# Designing an antibody Fv against a LexA DNA-binding domain

The starting design is an antibody Fv modelled against a LexA repressor DNA-binding domain-containing protein from Cyanophyceae. All structures and binding changes here are computed, not measured.

Target: MIIEFLKGDAPNFESCTRCQAETYEVVRGMLQERKRVKTSEILARLNLKSTAPYYSRLTHLQEKGYLRWGKAPTQATA

Starting design: VH: QVQLVQSGAEVKKPGASVKVSCKASGYTITDYNMHWVRQAPGQGLEWIGEFDADDNDANYNEKFKSKATMTVDTSTNTAYMELSSLRSEDTAVYYCASADDYVMPIAFDYWGQGTLVTVSS VL: DIQMTQSPSSLSASVGDRVTITCSASSSVALVYWYQQKPGKAPKLLIYDTSNLESGVPSRFSGSGSGTDYTFTISSLQPEDIATYYCQQNDVGTATFGQGTKVEIK

Co-folded model of the target and the binder:
């Protein structure tokens, strides 16, 4: 999975919950430091035990135009 | 083209060991975790565990911790799973499968063709 | 660990019938995946992230659901759809498959 961040530095989180804003900043910061970050590392940083709340926050952030996430555009070579 | 090619079928006696190989091509084996899944004849899919070749670390299903040992040889882009103390109930097809778990877990996109391990006296 | 329970365990339907398979998780999961396994072959991913078709998968296949309850549908069963279908969750630390649903043609 990859994330495209659609906001610049220090975005206005007026329309976001605190957990959504935290998730945006944590994931963005981790991906600025490393190109590849494990899901388990993100959950640990967010103090989450499962992917359900994390997925919900990403979905809301995407709906609000803060990020787009999805499968990397990679194809098997012939 | 991403491919996972497994070693051939094995026939073993109870108490023996077997080592199944899974050679990856079309990507570098450190890019994605390698999973192992088994299927006994006429039965469903059972997850054995995953190996992170980037961290050189294994995560086993508790049921298989004393049965399976997963390793990777990055120089040959090949994953291995060794099964010890084989019993007749270990007779199954064993699959390797590749999955991406960066940012969010992804399904098993690529599967090997399977390796039949038959354990009989 | 999260258990995935499929229903039914097997079914028989006619060509053109709508087929529905359900998968229930023992606790809430984020995403569910659906695989097709034809006799003698490795499983093939059909649906990822609960509702997205994998590349090259026919549009008669679909998935939906959230929380603990997930559904896989074949809108018009074809002869080539004879297979066993598995749901799967892949939360942190474990992957869990449903027990499978065998689909046959009458």
């Amino acid at each position: 999975m990859i994330i495209e961040f659609l906001k610049g530095d220090a975005p206005n989180f007026e329309s976001c919950t605190r957990c959504q804003a935290e998730t945006y900043e944590v994931v963005r910061g981790m991906l600025q430091e490393r190109k590849r970050v494990k899901t388990s590392e993100i959950l640990a940083r967010l103090n989450l035990k499962s992917t359900a709340p994390y997925y919900s926050r990403l979905t809301h952030l995407q709906e609000k135009g803060y990020l787009r996430w999805g499968k990397a555009p990679t194809q098997a070579t012939a | 083209q991403v491919q996972l090619v497994q070693s051939g079928a094995e026939v073993k006696k109870p108490g023996a060991s077997v080592k199944v190989s899974c050679k990856a091509s079309g990507y570098t084996i450190t890019d994605y975790n390698m999973h192992w899944v088994r299927q006994a004849p006429g039965q469903g899919l059972e997850w054995i565990g995953e190996f992170d070749a980037d961290d050189n670390d294994a995560n086993y299903n508790e049921k298989f911790k004393s049965k399976a040992t997963m390793t990777v040889d990055t120089s040959t882009n090949t994953a291995y799973m060794e099964l010890s103390s084989l019993r007749s109930e270990d007779t199954a097809v064993y699959y390797c499968a590749s999955a991406d778990d960066y940012v969010m877990p992804i399904a098993f996109d690529y599967w090997g063709q399977g390796t039949l391990v038959t354990v009989s006296s | 660990d999260i258990q995935m329970t499929q229903s039914p365990s097997s079914l028989s339907a006619s060509v053109g019938d709508r087929v529905t398979i359900t998968c229930s998780a023992s606790s809430s999961v984020a995403l569910v995946y659906w695989y097709q396994q034809k006799p003698g072959k490795a499983p093939k991913l059909l649906i990822y992230d609960t509702s997205n078709l994998e590349s090259g998968v026919p549009s008669r296949f679909s998935g939906s659901g959230s929380g603990t309850d997930y559904t896989f549908t074949i809108s018009s069963l074809q002869p080539e759809d004879i297979a066993t279908y598995y749901c799967q969750q892949n939360d942190v630390g474990t992957a869990t498959f449903g027990q499978g649903t065998k689909v046959e043609i009458k």

Numbering runs sequentially along each chain. H: and L: mark the binder's heavy and light chains, and unprefixed residues belong to the target.

CDR-H3 lies along the target's Arg36–Thr39 stretch, making backbone hydrogen bonds, while H:Val103 and H:Met104 reach Met1 and nearby nonpolar side chains. The light chain meets the helix bearing Thr51 and Tyr55. Acidic binder residues pair with Arg36, Lys38 and Lys71. Each round is compared with the baseline, the best design so far.

## Round 1

Is predicted binding worse or better with H:D57K and H:I106P? Better, and both carry forward.

Position H:57 in CDR-H2 has no steady contact either way, and H:Pro106 gives up the isoleucine's packing on Met1. Elsewhere, H:Asp101 gains Lys38, H:Val103 gains Ile42 and L:Tyr48 gains Met1, while H:Met104 loses Tyr54. The benefit may come indirectly, from CDR-H3 resettling.

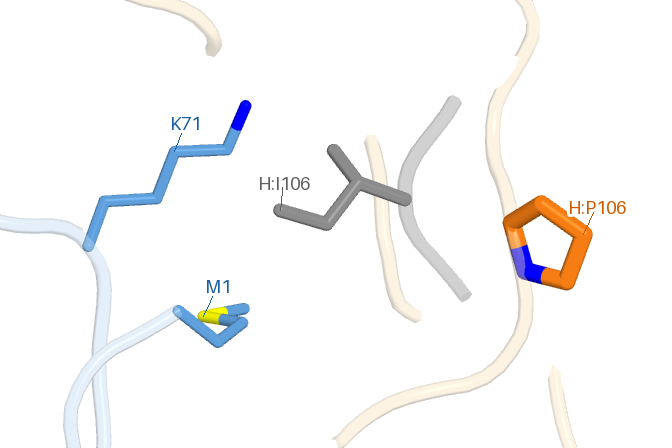
H:I106P with target Met1 and Lys71, showing the old side chain in gray, the new in orange and target residues in blue. The close-ups each come from a single predicted structure, whose polar contacts are dashed; the text counts only contacts that most of the models share.

## Round 2

Do H:Y102E and H:M104W improve modelled binding? No, it is far worse, and the baseline stays.

H:Tyr102 packs along Arg36, Val37 and Lys38, and H:Met104 against Met1, Tyr55, Leu58 and Trp69. The variant cannot be placed reliably. Glutamate lacks the ring's broad surface, and tryptophan may not fit where flexible methionine does.

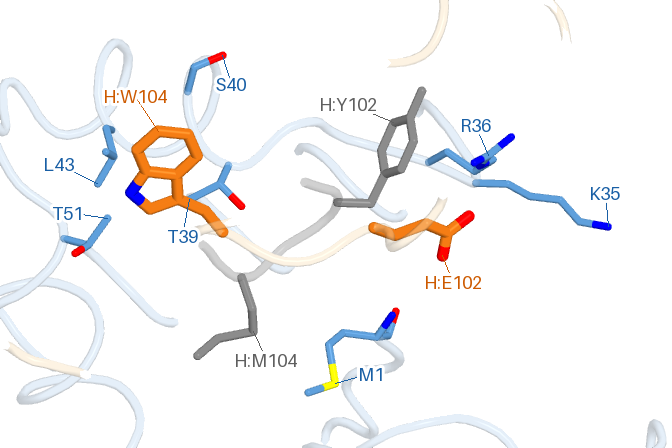
H:M104W and H:Y102E laid onto the earlier pose, with target Met1, Arg36, Thr39 and Thr51.

## Round 3

Does predicted binding rise after H:P105G and H:D109E? No, it falls, so neither is kept.

In the baseline's CDR-H3, H:Pro105 rests on Thr51 and H:Asp109 forms a salt bridge with Lys71. The variant's position is uncertain. Glutamate keeps the charge, so a looser loop from glycine is plausible, though the effects cannot be separated.

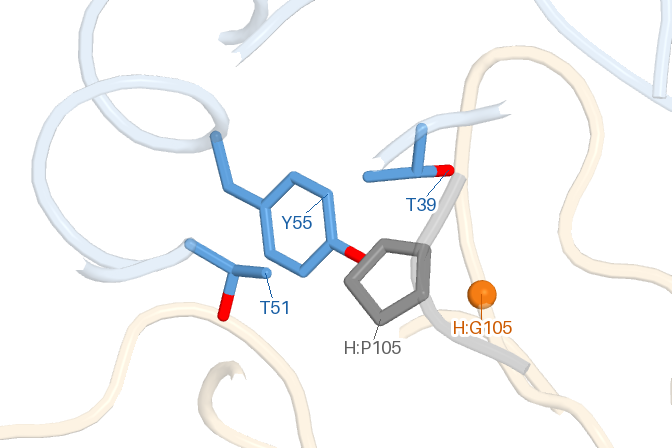
H:P105G with target Thr39, Thr51 and Tyr55.

## Round 4

Where does the variant with H:Y32D and H:P106S stand in predicted binding? Ahead of the baseline, which it replaces.

Position H:32 in CDR-H1 only grazes Arg36 before and after, and H:106 stays out of steady contact. H:Asp101 adds a hydrogen bond to Thr39, H:Met104 regains Tyr54 and L:Val92 reaches Thr39, while the packing gained in round 1 disappears. Again, the effect appears indirect.

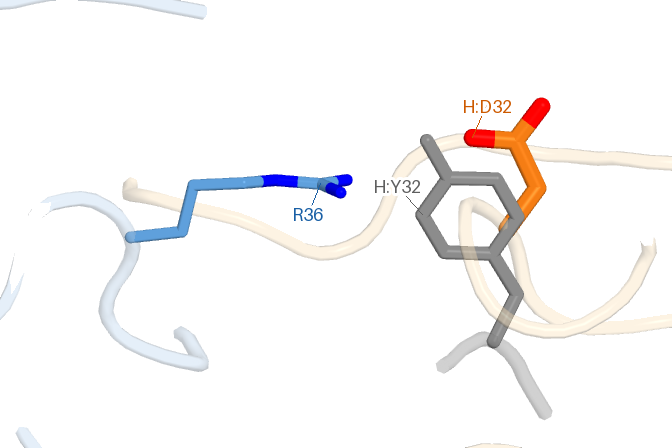
H:Y32D with target Arg36.

## Round 5

Is modelled binding worse or better with L:L31V and L:D91Y? Far worse, and both are dropped.

L:Leu31 in CDR-L1 packs on Tyr55. L:Asp91 in CDR-L3 contacts Ser50 and hydrogen-bonds to Thr51's side chain and backbone. No trustworthy pose emerges for the variant. Aspartate suits the exposed backbone at the start of a helix, and bulky tyrosine probably cannot take that role.

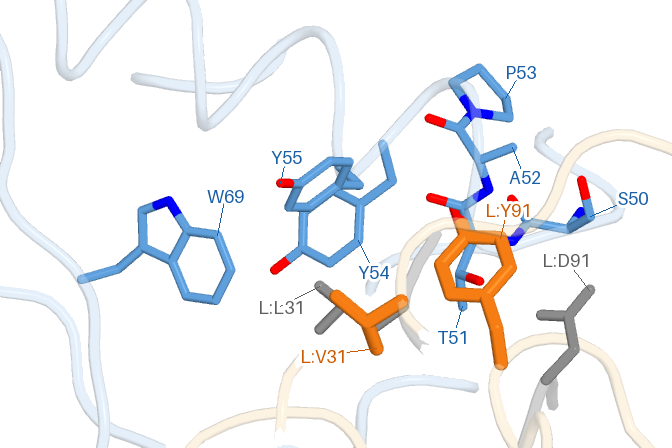
L:D91Y and L:L31V laid onto the earlier pose, with target Ser50, Thr51 and Tyr55.

## Round 6

Do L:A30P and L:L31D make for stronger predicted binding? No, it is much weaker, leaving the baseline unchanged.

Both original residues lean on Tyr55, and L:Ala30 also touches Thr51. The variant has no dependable placement. Proline may distort CDR-L1, and aspartate would put a charge against an aromatic ring.

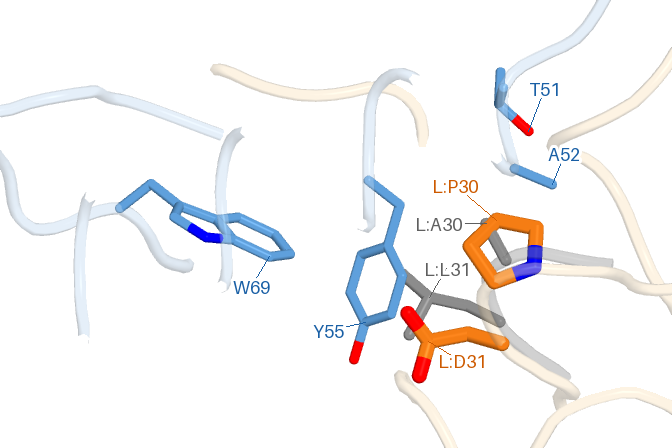
L:A30P and L:L31D laid onto the earlier pose, with target Thr51, Tyr55 and Trp69.

## Round 7

Does computed binding rise after H:D100N, L:L31I, L:E54K and L:V92I? No, it falls, and the set is discarded.

H:Asn100 loses the aspartate's hydrogen bond to the Met1 backbone, and L:Lys54 in CDR-L2 loses the salt bridge to Lys71. L:Ile31 still meets Tyr55, while L:Ile92 keeps Thr39, Leu43 and Thr51 but not Ser40. The lost acidic contacts are the likelier cause.

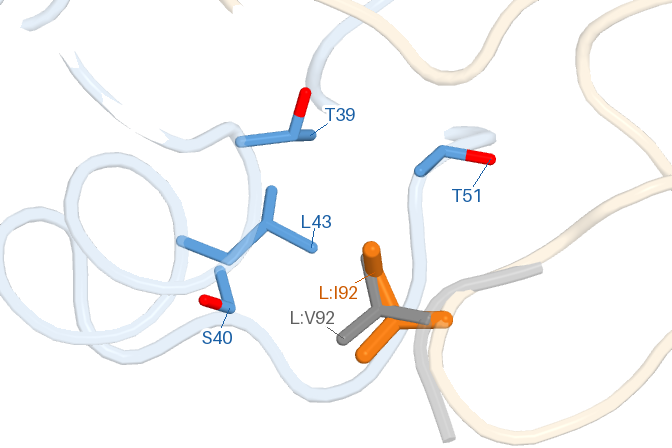
L:V92I with target Thr39, Ser40, Leu43 and Thr51.

## Round 8

Where do H:D101N and L:D49A leave predicted binding? About level with the baseline, which remains.

H:Asn101 loses the side-chain hydrogen bond to Thr39 but keeps the backbone bonds, which need no particular side chain. L:Ala49 in CDR-L2 gives up only a faint touch on Met1. New contacts, H:Asp54 with Lys38 and H:Tyr102 with the Met1 backbone, may offset the loss.

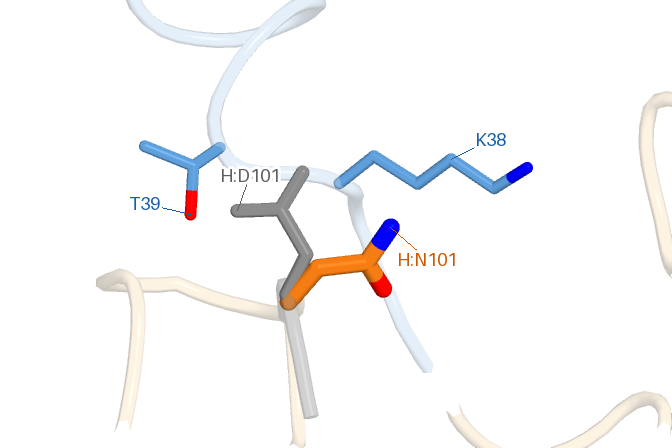
H:D101N with target Lys38 and Thr39.

## Round 9

Is predicted binding worse or better with H:Y102W and L:Y48I? Neither; it is about the same, and they are not kept.

H:Trp102 covers Arg36, Val37 and Lys38 as tyrosine does, suggesting another large ring can serve. Framework residue L:48 goes from packing on Lys71 to brushing it. H:Val103 gains a backbone bond to Thr39, while H:Asp31 loses one to Arg36.

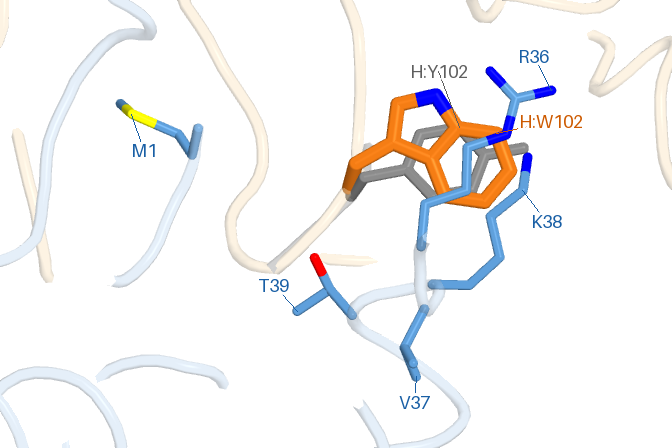
H:Y102W with target Arg36, Val37 and Lys38.

## Round 10

Do H:D101Q and L:T94S improve modelled binding? Yes, and both join the baseline.

H:Gln101 trades the side-chain bond to Thr39 for packing on Lys38, perhaps through its longer reach, and keeps the backbone bonds. H:Asp54 gains a salt bridge to Lys38, and H:Val103 a backbone bond to Thr39. Position L:94 in CDR-L3 has no steady contact either way, though an indirect contribution is possible.

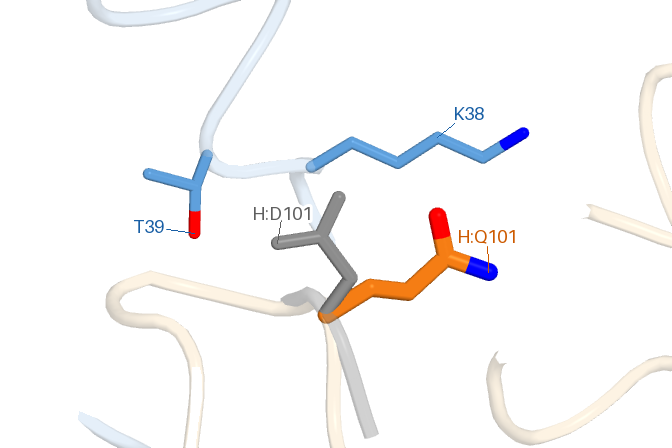
H:D101Q with target Lys38 and Thr39.

## Round 11

Does predicted binding rise after H:V103W and L:D91N? No, it falls sharply, so the baseline holds.

H:Trp103 adds Ile2, Leu31 and Trp69 to valine's packing on Met1 and Ile3. However, H:Asp100 loses its bond to Met1, and H:Met104 its hold on Thr39 and Thr51. L:Asn91 shifts from Ser50 toward Tyr55, with weaker hydrogen bonding to Thr51 likely. Despite other new contacts, the large ring may be displacing its neighbors.

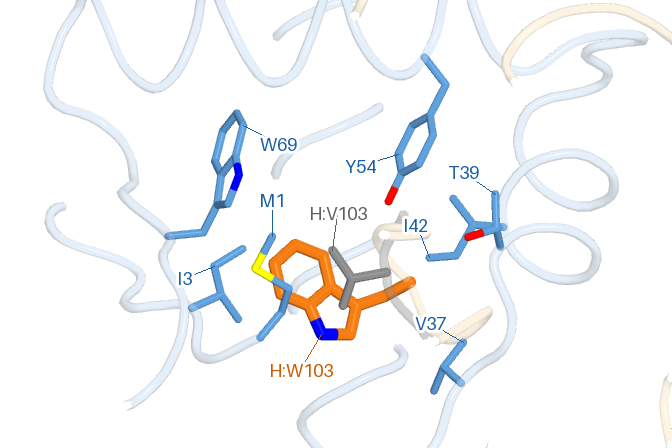
H:V103W with target Met1, Ile3, Val37 and Trp69.

## Round 12

Where does the variant with H:D32Y, L:L31Q, L:V32L and L:Y48G stand in predicted binding? Ahead, and it becomes the baseline.

L:Gln31 keeps Tyr55 and reaches Trp69, plausibly because a long, neutral side chain can lie against both rings. L:Gly48 gives up Lys71, and neither the restored H:Tyr32 nor L:Leu32 makes steady contact. Hydrogen bonds appear from H:Tyr102 to Arg36 and L:Asp49 to Tyr55, while H:Gln101 stops packing on Lys38. No single mutation can be credited.

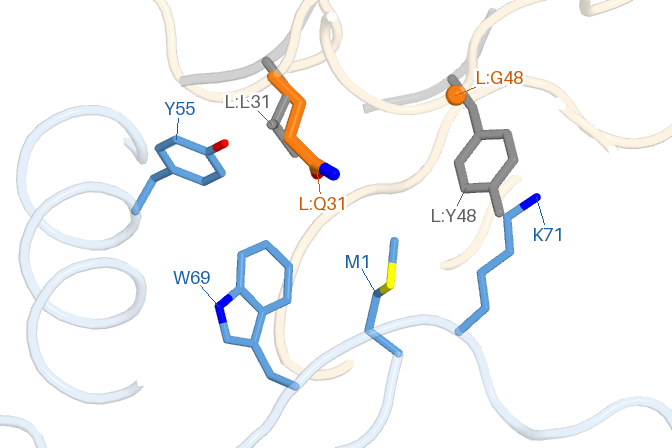
L:L31Q and L:Y48G with target Met1, Tyr55, Trp69 and Lys71.

## Round 13

Is computed binding worse or better with H:V103N and H:D109Q? Far worse, and neither carries forward.

H:Asn103 hydrogen-bonds to the Met1 and Val37 backbones but sets a polar amide against Ile3 and Leu31, probably at a cost. H:Gln109 reduces the Lys71 salt bridge to a hydrogen bond. H:Tyr102 also loses its bond to Arg36, and H:Met104 its packing on Thr51.

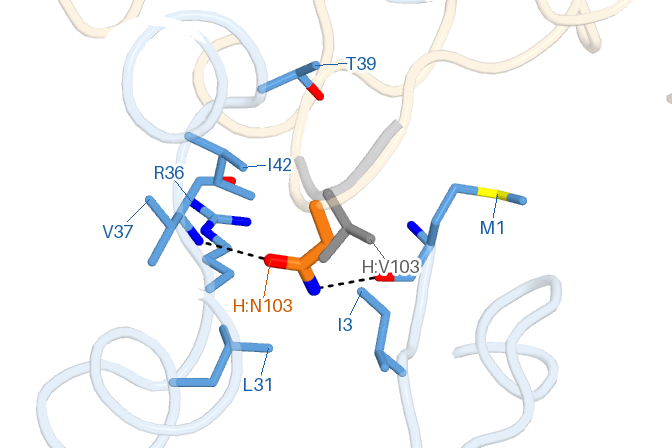
H:V103N with target Met1, Ile3, Leu31 and Val37.

## Round 14

Do H:Y102L and L:D91H strengthen predicted binding? No, it drops steeply, and the baseline stays.

Leucine lacks the flat ring that covers Arg36–Lys38 and the hydroxyl that can bond to Arg36. Histidine removes the carboxylate at Thr51. Either might explain the result, but the variant's pose is too uncertain to tell.

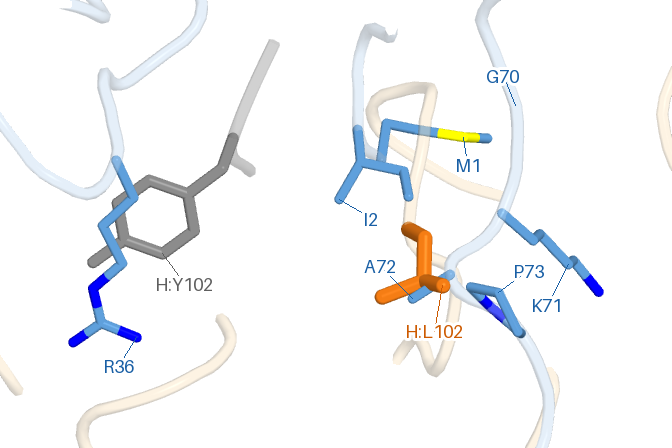
H:Y102L laid onto the earlier pose, with target Met1, Arg36 and Lys71.

## Round 15

Does modelled binding rise after H:D52F and H:Y102F? No, it falls a long way, and both are set aside.

The variant lacks a convincing pose. H:Phe52 in CDR-H2 cannot form aspartate's salt bridge with Lys38, and H:Phe102 keeps the ring without the hydroxyl. Since H:Trp102 is tolerated, the lost charge is the stronger suspect.

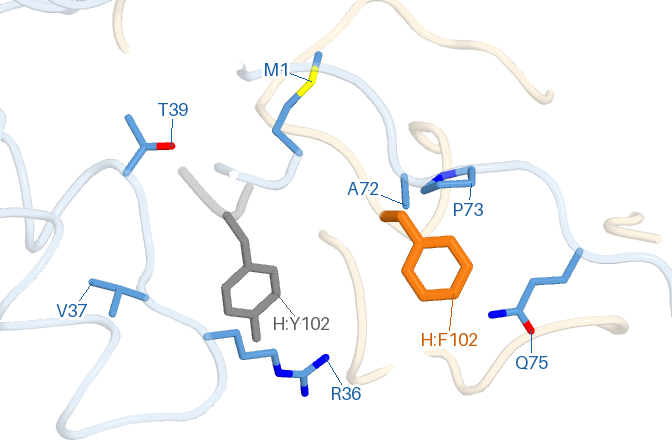
H:Y102F laid onto the earlier pose, with target Arg36, Val37 and Thr39.

## Round 16

Where do H:D54F and H:D100A leave predicted binding? Far behind the baseline, which is retained.

H:Asp54 in CDR-H2 pairs with Lys38, and H:Asp100 bonds to the Met1 backbone. Neither nonpolar side chain can do the same, a likely reason the variant cannot be positioned with confidence.

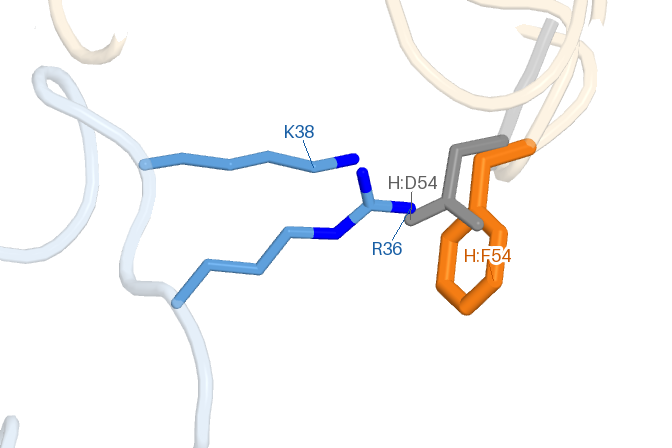
H:D54F laid onto the earlier pose, with target Arg36 and Lys38.

## What this target wants

The best design comes from round 12, with a confidently modelled interface and far better predicted binding than the start. It carries H:D57K, H:D101Q, H:I106S, L:L31Q, L:V32L, L:Y48G and L:T94S.

Final design: VH: QVQLVQSGAEVKKPGASVKVSCKASGYTITDYNMHWVRQAPGQGLEWIGEFDADDNKANYNEKFKSKATMTVDTSTNTAYMELSSLRSEDTAVYYCASADQYVMPSAFDYWGQGTLVTVSS VL: DIQMTQSPSSLSASVGDRVTITCSASSSVAQLYWYQQKPGKAPKLLIGDTSNLESGVPSRFSGSGSGTDYTFTISSLQPEDIATYYCQQNDVGSATFGQGTKVEIK

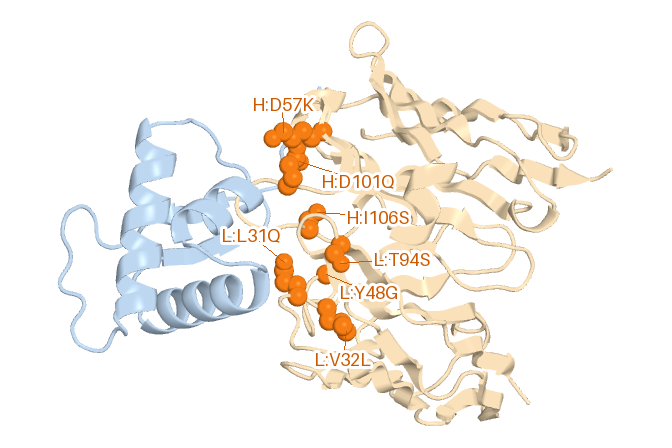
The final complex, with the target in pale blue, the binder in pale orange and side chains differing from the start as orange spheres.

Because mutations come in groups, preferences at single positions are inferences. The predictions favor a CDR-H3 that keeps its backbone bonds to Val37 and Thr39, with a large aromatic at H:102, a small nonpolar residue at H:103, flexible methionine at H:104 and proline at H:105. Glutamine suits H:101 and, beside Tyr55 and Trp69, L:31. Small L:Ala30 and nonpolar L:Val92 complete the packing.

They also favor acids around this core: H:Asp31 for Arg36; H:Asp52, H:Asp54 and H:Asp55 for Lys38; H:Asp109 and L:Glu54 for Lys71; H:Asp100 for Met1; and L:Asp91 for Thr51. The predictions argue against stripping these charges, putting bulk or polarity at H:103, or placing an acid at H:102 or L:31. They leave more freedom at the margins, such as H:32, H:106 and L:48.